# Side-chain changes in a minibinder against a Tsi6 domain-containing protein

The site on this Tsi6 domain-containing protein presents a mixed chemical problem. Its largely helical surface combines acidic and basic side chains, histidines, a tryptophan and a stretch where glycines leave the backbone accessible. A binder has to cover the nonpolar parts while accommodating the polar groups among them.

Target sequence: MTATDRLSLLQYEHLGLDDVAAAEFKVALGELRKLALGDRYEHHAALHLGDIAEAENRQQLDQTKNWGIGFLQGLTCAQTLTEEQVRALRGVFQAAAKRSLARMPG

Starting minibinder, 89 residues: MSRRRRREKRDILYDIIRQALKEELKDDRNGGTAELAGILLALLASGKGTEESVEELKEQFKSAKTENSPEFAEVVDAIIEAFLRFARQ

The predicted pose of the binder on its target:
Amino acid sequence: MTATDRLSLLQYEHLGLDDVAAAEFKVALGELRKLALGDRYEHHAALHLGDIAEAENRQQLDQTKNWGIGFLQGLTCAQTLTEEQVRALRGVFQAAAKRSLARMPG
Amino acid sequence: MSRRRRREKRDILYDIIRQALKEELKDDRNGGTAELAGILLALLASGKGTEESVEELKEQFKSAKTENSPEFAEVVDAIIEAFLRFARQ
Repeated sequence: MTATDRLSLLQYEHLGLDDVAAAEFKVALGELRKLALGDRYEHHAALHLGDIAEAENRQQLDQTKNWGIGFLQGLTCAQTLTEEQVRALRGVFQAAAKRSLARMPG
Repeated sequence: MSRRRRREKRDILYDIIRQALKEELKDDRNGGTAELAGILLALLASGKGTEESVEELKEQFKSAKTENSPEFAEVVDAIIEAFLRFARQ
């Protein structure tokens, strides 16, 4: 795990991700950008989506999914996004997890 | 300090805390711990986490999730402590 995995969406695009993980991340990023949540939340959500795309096995995928679930719950509690926006973001996280799961054996 | 620079500082703090939590929890299989970490990061990103509200959430999480394990309670305390140490930058 490099320090750039920790910083920003653009650094994910320039990381040495395997081709499949990079392609999944690019799809998820497109979906995220369509939500127009604002730069701050887009950036943080993109880091979670990158973690989901990088998952190498079911345990890592489950862990990164749970981080994302908690992130969505925290946004709801903070009331900085509407419930509709949080629901849409949840769909983006769920789709990303589904793509990552399909890549895994079993 | 400008609003832009305060936001940039918070983003850096967010990533430092995120990476520290990922390393601390890399072998953890407790879904509640990962979920708590996500909640704390979202509160940090929103600028809504106060020491009081974070402590209140900590107690709710420990009551609901960690009664089964002293080791888990220690991890929750470490996450909260790390968060509080960095929240005021």

All structures and outcomes here are computed predictions, not laboratory measurements. Each mutant is compared with its parent, the best design up to that point. Target residues are identified as such, and all others belong to the binder.

## Ala42→Gly

Ala42, in helix 2, rests against target Phe71, Gly74 and Leu75. The computed result for Ala42→Gly is weaker binding. No reliable bound arrangement emerges, but losing the methyl group plausibly costs packing or helix stability in this parent. Ala42 stays.

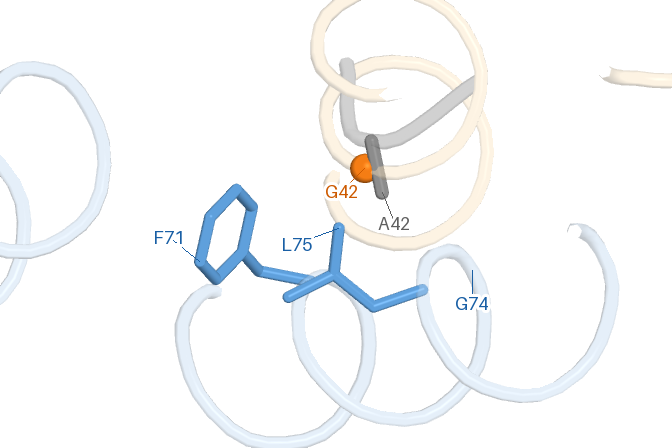
Ala42→Gly beside target Phe71, Gly74 and Leu75, with the old side chain in gray, the new residue in orange and the target in blue. Only one of the repeated predictions is pictured each time, with dashes for its possible hydrogen bonds; the description keeps to bonds found in a majority of the models.

## Leu25→Tyr, Ala37→Phe and Ser46→Gln

Leu25 in helix 1 and Ala37 in helix 2 both contact target Trp67, and Leu25 has a backbone hydrogen bond to target Gln63. Ser46 in helix 2 grazes target Arg40, Tyr41, Ala78 and Thr80. Bearing Tyr25, Phe37 and Gln46, the binder is predicted to bind less strongly. Its placement is uncertain. All three side chains grow, so crowding is a possible cause, and the parent is kept.

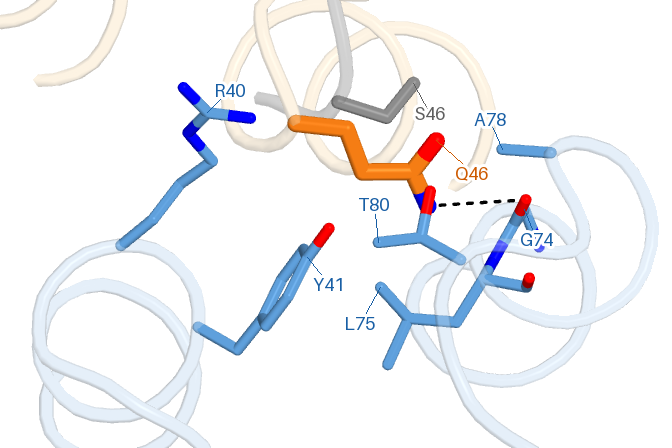
Ser46→Gln among target Arg40, Tyr41, Ala78 and Thr80.

## Lys22→His, Gly31→Ser and Leu41→Ile

Lys22 in helix 1 forms a salt bridge with target Asp51 and, like Leu41 in helix 2, lies against target Trp67. Gly31 in helix 2 only brushes target Asn66. Should these three changes be made, recognition of the target is expected to deteriorate. The complex cannot be modelled with confidence, although a mostly neutral histidine would be a poor substitute in the salt bridge. None of the changes is retained.

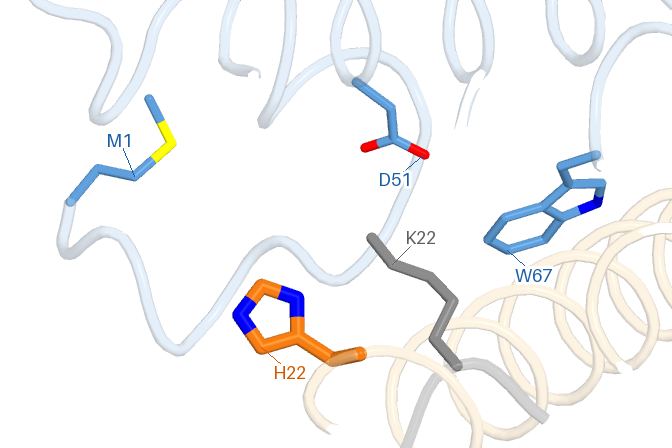
Lys22→His with target Met1, Asp51 and Trp67.

## Asp15→Asn, Arg18→Ala and Ala34→Ile

In helix 1, Asp15 skims target Leu47, while Arg18 packs against that leucine and pairs with target Asp51. Ala34 in helix 2 contacts target Asn66. Introducing Asn15, Ala18 and Ile34 gives a predicted decline in binding, with no dependable pose. Alanine cannot supply the arginine's salt bridge, which may contribute, but that change is not tested alone. The parent stands.

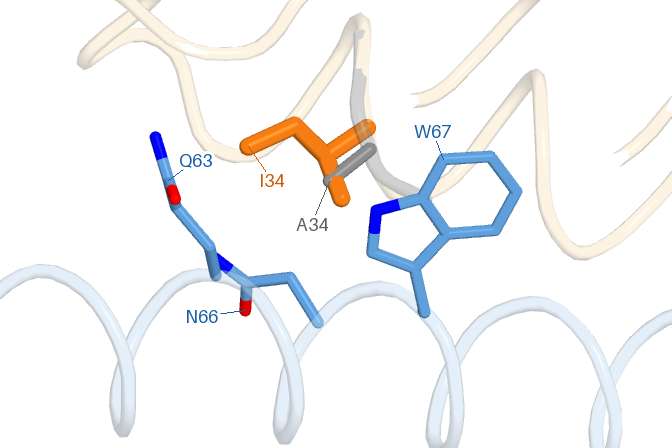
Ala34→Ile near target Gln63, Asn66 and Trp67.

## Ala45→Gly

Ala45 in helix 2 touches target His44 and has a backbone hydrogen bond to target Arg40. In the Ala45→Gly mutant, the modelled hold on the target is stronger. The hydrogen bond persists while the histidine contact disappears, suggesting that the methyl group hinders a close fit. Gly45 is carried forward.

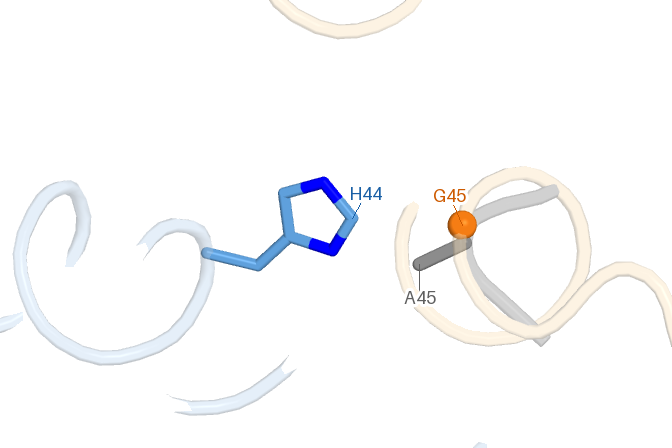
Ala45→Gly next to target His44.

## Asp11→Lys

Asp11 in helix 1 hydrogen-bonds to target His44. The Asp11→Lys mutant is predicted to be a far worse binder than the parent, and it has no well-defined position on the target. The change removes a hydrogen-bond acceptor and adds positive charge beside binder Arg10, which is already close to target Arg40. Repulsion in this setting is a plausible cause. Asp11 stays.

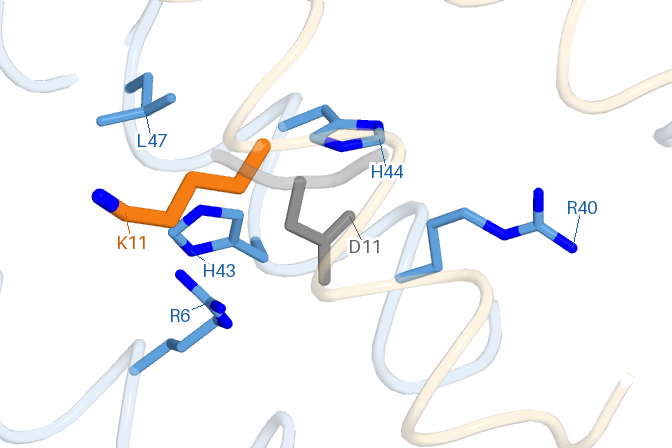
Asp11→Lys, laid onto the parent's pose, with target Arg40, His43, His44 and Leu47.

## Leu21→Ile

Leu21 in helix 1 lies against target Trp67. Computation for Leu21→Ile gives weaker binding and no trustworthy complex. The two side chains are the same size, so branching nearer the backbone may suit the indole ring or the helix less well. Leucine is kept.

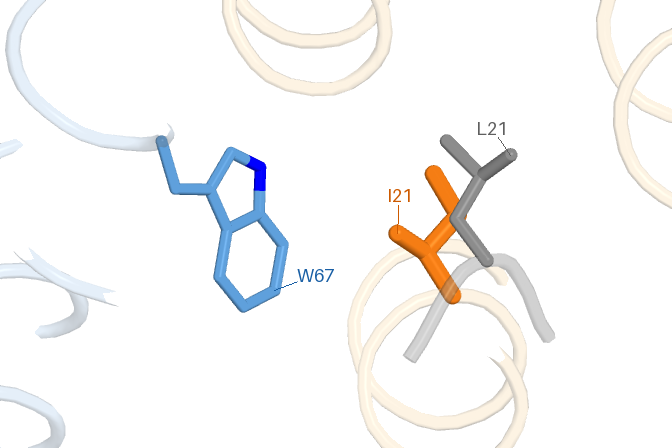
Leu21→Ile beside target Trp67.

## Tyr14→Glu

Tyr14 in helix 1 packs against target His44 and Leu47 and hydrogen-bonds to target His48. Bearing Tyr14→Glu, the binder is expected to bind far less strongly. No clear pose results. A short, charged side chain probably cannot reproduce both the ring's packing and the hydroxyl's reach, and tyrosine is retained.

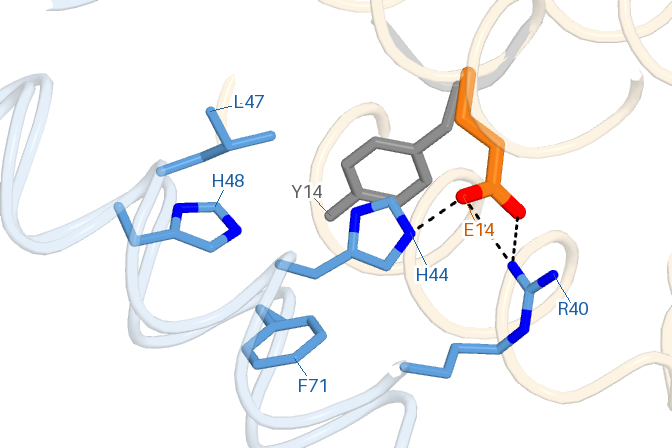
Tyr14→Glu among target His44, Leu47, His48 and Phe71.

## Arg4→Met, Ala34→Leu and Ile39→Gln

Arg4 in helix 1 has no stable target contact. In helix 2, Ala34 touches target Asn66 and Trp67, while Ile39 touches target Gly70 and Gln73 and shares a backbone-to-backbone hydrogen bond with that glycine. Should all three changes be made, predicted recognition deteriorates sharply, leaving the bound geometry unresolved. A polar side chain at position 39 or a poorly fitting leucine at 34 could be responsible. The set is discarded.

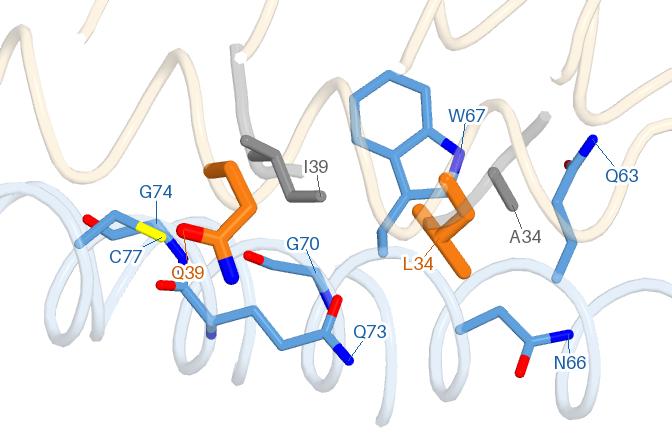
Ala34→Leu and Ile39→Gln, laid onto the parent's pose, with target Asn66, Trp67, Gly70 and Gln73.

## Ala34→His and Glu56→Val

Ala34 contacts target Asn66 and Trp67, and Glu56 in helix 3 only grazes target Cys77. Introducing His34 and Val56 yields a computed improvement in binding.

His34 packs against target Gln63 and Trp67 and hydrogen-bonds to the latter, whereas Val56 makes no lasting contact. Elsewhere, the hydrogen bonds from Tyr14 to target His48 and from Leu25 to target Gln63 are lost, as is the packing of Arg29 against target Gln59. The polar ring of histidine seems suited to a site between an amide and an indole, though its effect is not isolated. Both changes are carried forward.

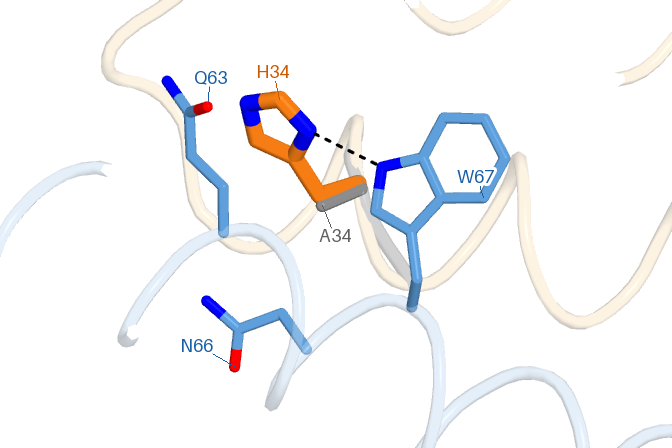
Ala34→His with target Gln63, Asn66 and Trp67.

## Arg10→Gln, Ile39→Ala and Val56→Arg

Arg10 in helix 1 sits near the like charge of target Arg40. Ile39 contacts target Gly70 and Gln73, and Val56 has no steady partner on the target. In the mutant with Gln10, Ala39 and Arg56, the predicted hold on the target is stronger.

Gln10 lightly touches target Arg40, Ala39 keeps the packing and backbone bond with target Gly70, and Arg56 makes no stable contact. Tyr14 regains its bond to target His48, while the hydrogen bonds from Asp28 to target Gln63 and from His34 to target Trp67 lapse. Reduced repulsion and a closer approach of helix 2 are both reasonable explanations. All three changes enter the parent.

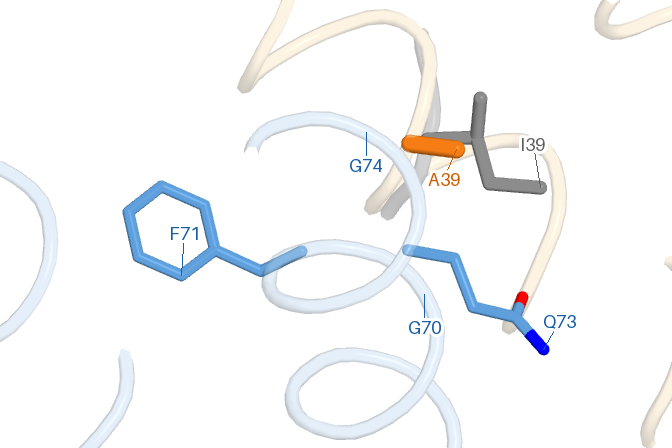
Ile39→Ala facing target Gly70, Phe71, Gln73 and Gly74.

## Lys22→His, Ala39→His and Ser53→Ala

Lys22 pairs with target Asp51 and contacts target Trp67, Ala39 sits on target Gly70, and Ser53 in helix 3 brushes target Cys77. This triple mutant is modelled as a far worse binder than the parent, with no reliable placement. Loss of the salt bridge and a bulky ring against the target backbone may both contribute. The parent is unchanged.

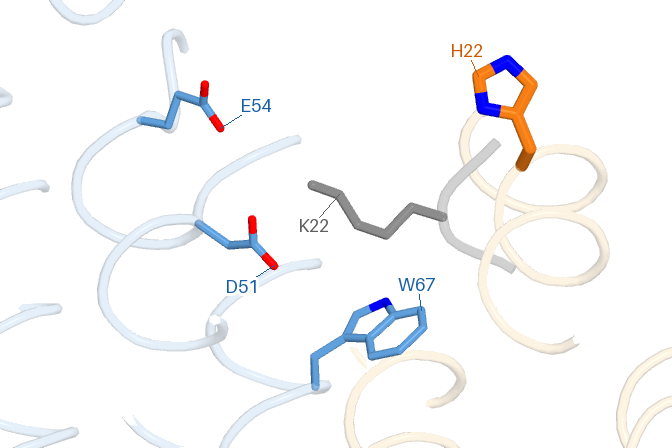
Lys22→His, laid onto the parent's pose, with target Asp51, Glu54 and Trp67.

## Ala42→Gly in the current parent

Ala42 still rests against target Phe71, Gly74 and Leu75. Here the computed result for Ala42→Gly is tighter binding.

Gly42 scarcely contacts those residues, but Gly38 gains a backbone-to-backbone hydrogen bond with target Phe71, and Arg56 now packs against target Cys77 and bonds to its backbone. Lys22 loses its packing against target Asp51, and backbone hydrogen bonds from Lys26 to target Gln63 and from Ser46 to target Arg40 disappear.

The same change is unfavorable in the starting design, so its effect depends on the surrounding sequence. With positions 39 and 45 already smaller, removing this methyl group may let helix 2 settle closer instead of leaving a gap. Gly42 is carried forward.

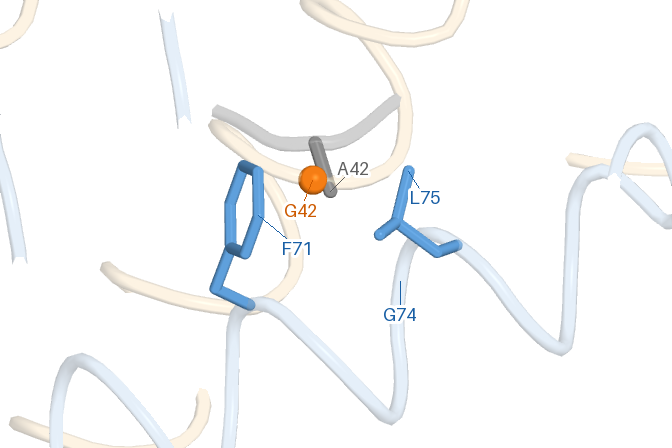
Ala42→Gly with target Phe71, Gly74 and Leu75.

## Ala37→Gly

Ala37 in helix 2 contacts target Trp67. Bearing Ala37→Gly, the binder is predicted to bind less strongly. Gly37 hardly reaches the ring. Leu25 gains contact with that tryptophan and Lys26 recovers its backbone bond to target Gln63, while Arg7 loses its packing against target Asp39. This methyl group appears to provide useful packing or helix stability, and Ala37 stays.

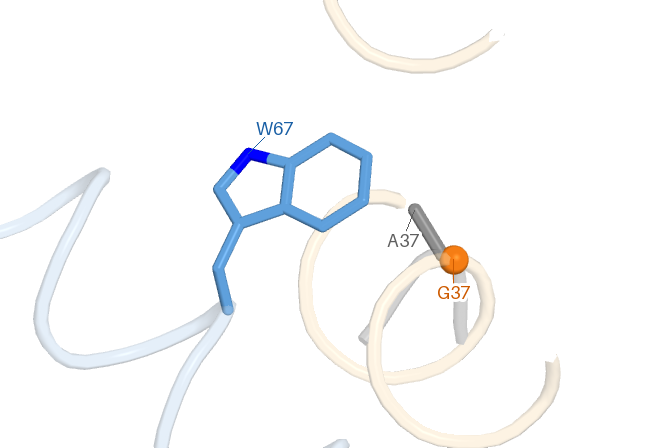
Ala37→Gly beside target Trp67.

## Asp11→Lys, Glu35→Arg and Lys48→Asn

Asp11 hydrogen-bonds to target His44, Glu35 in helix 2 lies against target Asn66 and Ile69, and Lys48 in a loop touches target Thr80. Should these changes be made together, recognition is expected to improve.

Lys11 forms a salt bridge with target Asp39 and packs against target His43. Arg35 keeps the glutamate's contacts and adds a hydrogen bond to target Asn66, and Asn48 still touches target Thr80. His34 regains its bond to target Trp67, and Arg7 no longer lies near the like charge of target Arg40.

Lys11 alone is strongly unfavorable in an earlier parent containing Arg10. Removal of that neighboring charge may now allow it to pair productively, although the accompanying changes could also account for the gain. All three are kept.

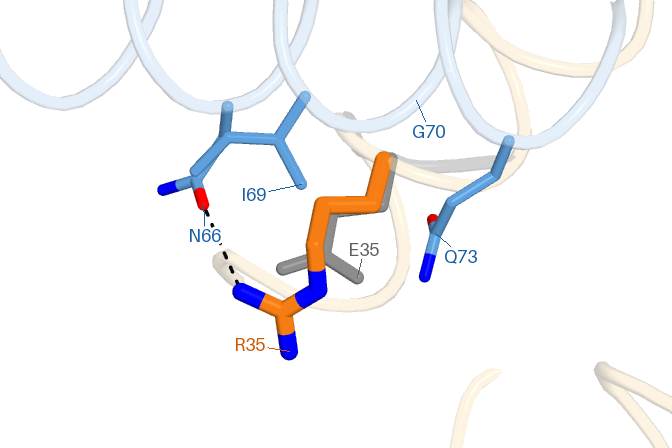
Glu35→Arg with target Asn66, Ile69, Gly70 and Gln73.

## Asp15→Arg, His34→Ile and Leu43→Ile

Asp15 has no steady target contact in this parent. His34 touches target Gln63 and Trp67 and hydrogen-bonds to the latter, and Leu43 in helix 2 contacts target Ala78. Introducing Arg15, Ile34 and Ile43 brings a predicted decline in binding.

Arg15 reaches target His43, Ile34 contacts target Gln63, Asn66 and Trp67, and Ile43 shifts to target Gly74 and Cys77. Arg18 also gains a bond to the backbone of target Leu47, and Leu25 meets target Trp67. These additions may fail to offset the lost histidine hydrogen bond or the cost of β-branched residues in helix 2. The parent is retained.

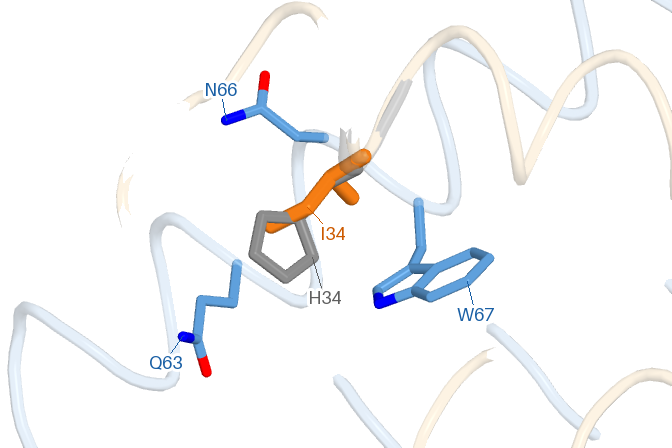
His34→Ile near target Gln63, Asn66 and Trp67.

## Lys11→Gln and Arg35→Ile

Lys11 pairs with target Asp39 and touches target His43, while Arg35 hydrogen-bonds to target Asn66 and contacts target Ile69. In the mutant with Gln11 and Ile35, the modelled hold on the target is far weaker.

Gln11 makes only glancing contacts, and Ile35 packs against target Asn66, Ile69 and Gly70 without a hydrogen bond. His34 loses its bond to target Trp67, although Leu25 gains contact with that ring and Asp15 bonds to target His43. The polar contacts at position 11, 35 or both therefore seem important. Neither change is kept.

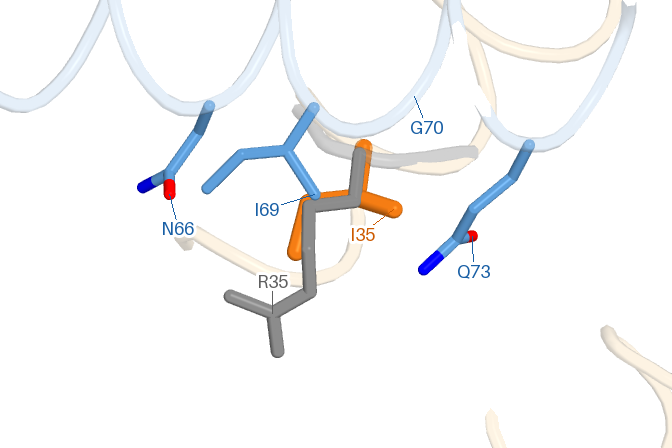
Arg35→Ile with target Asn66, Ile69, Gly70 and Gln73.

## Glu51→Asp and Glu74→Ile

Neither Glu51 in helix 3 nor Glu74 in helix 4 contacts the target consistently. The mutant with Asp51 and Ile74 is predicted to be a worse binder than the parent. The new residues also lack stable contacts, while His34 gains packing against target Asn66 and loses its bond to target Trp67. The contacts offer no direct explanation for the decline, and both glutamates stay.

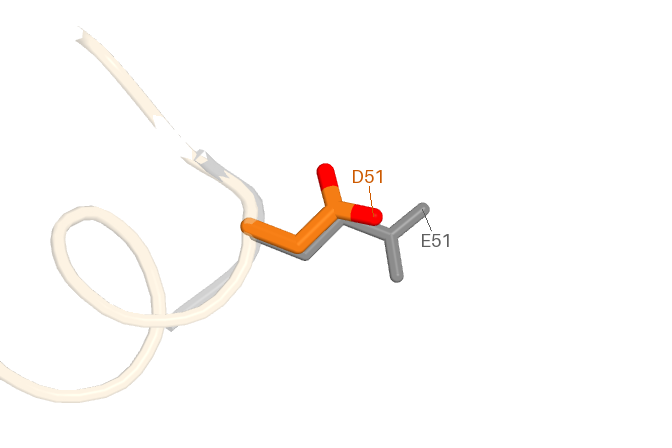
Binder Glu51→Asp, with no target residue close enough to be drawn.

## The resulting design and the target's preferences

The best design overall is the mutant that introduces Lys11, Arg35 and Asn48 together. It also carries Gln10, His34, Ala39, Gly42, Gly45 and Arg56. Its interface is modelled with confidence, and its predicted binding is far better than that of the starting design.

Final sequence: MSRRRRREKQKILYDIIRQALKEELKDDRNGGTHRLAGALLGLLGSGNGTEESVERLKEQFKSAKTENSPEFAEVVDAIIEAFLRFARQ

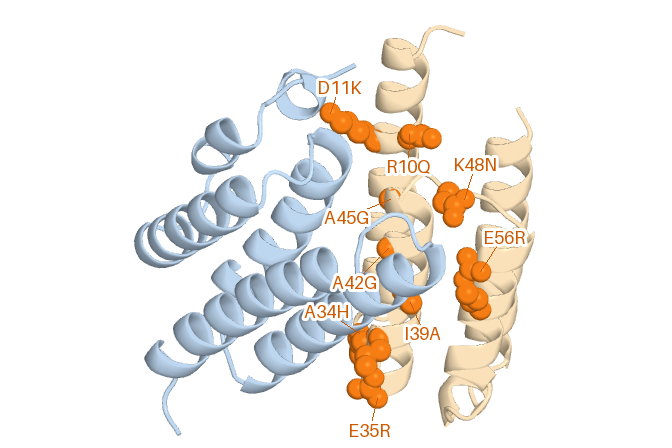
The whole final complex, with the target in pale blue, the binder in pale orange and side chains that differ from the start as orange spheres.

Along helix 1, the predictions favor an aromatic, hydrogen-bonding Tyr14 against target His44, Leu47, His48 and Phe71. They also favor positive side chains facing the target's acids, with Arg18 and Lys22 at target Asp51 and Lys11 at target Asp39. Lys11 is accepted in a design that has neutral Gln10 beside target Arg40.

Around target Trp67, the favored arrangement is nonpolar packing from Leu21, Ala37 and Leu41, together with hydrogen bonds from His34 to that ring and from Arg35 to target Asn66. Where helix 2 crosses target Gly70 to Leu75 and approaches target His44, small residues are preferred: Gly38, Ala39, Gly45 and, in this trimmed setting, Gly42. Arg56 extends the interface to target Cys77.

The predictions argue against replacing Tyr14 with an acid, β-branching at position 21 and removing the methyl group of Ala37. Less directly, because other differences accompany them, they also disfavor clustering positive charge near target Arg40, giving up the salt bridges, placing aliphatic bulk at position 34 or 35, and enlarging position 37 or 39.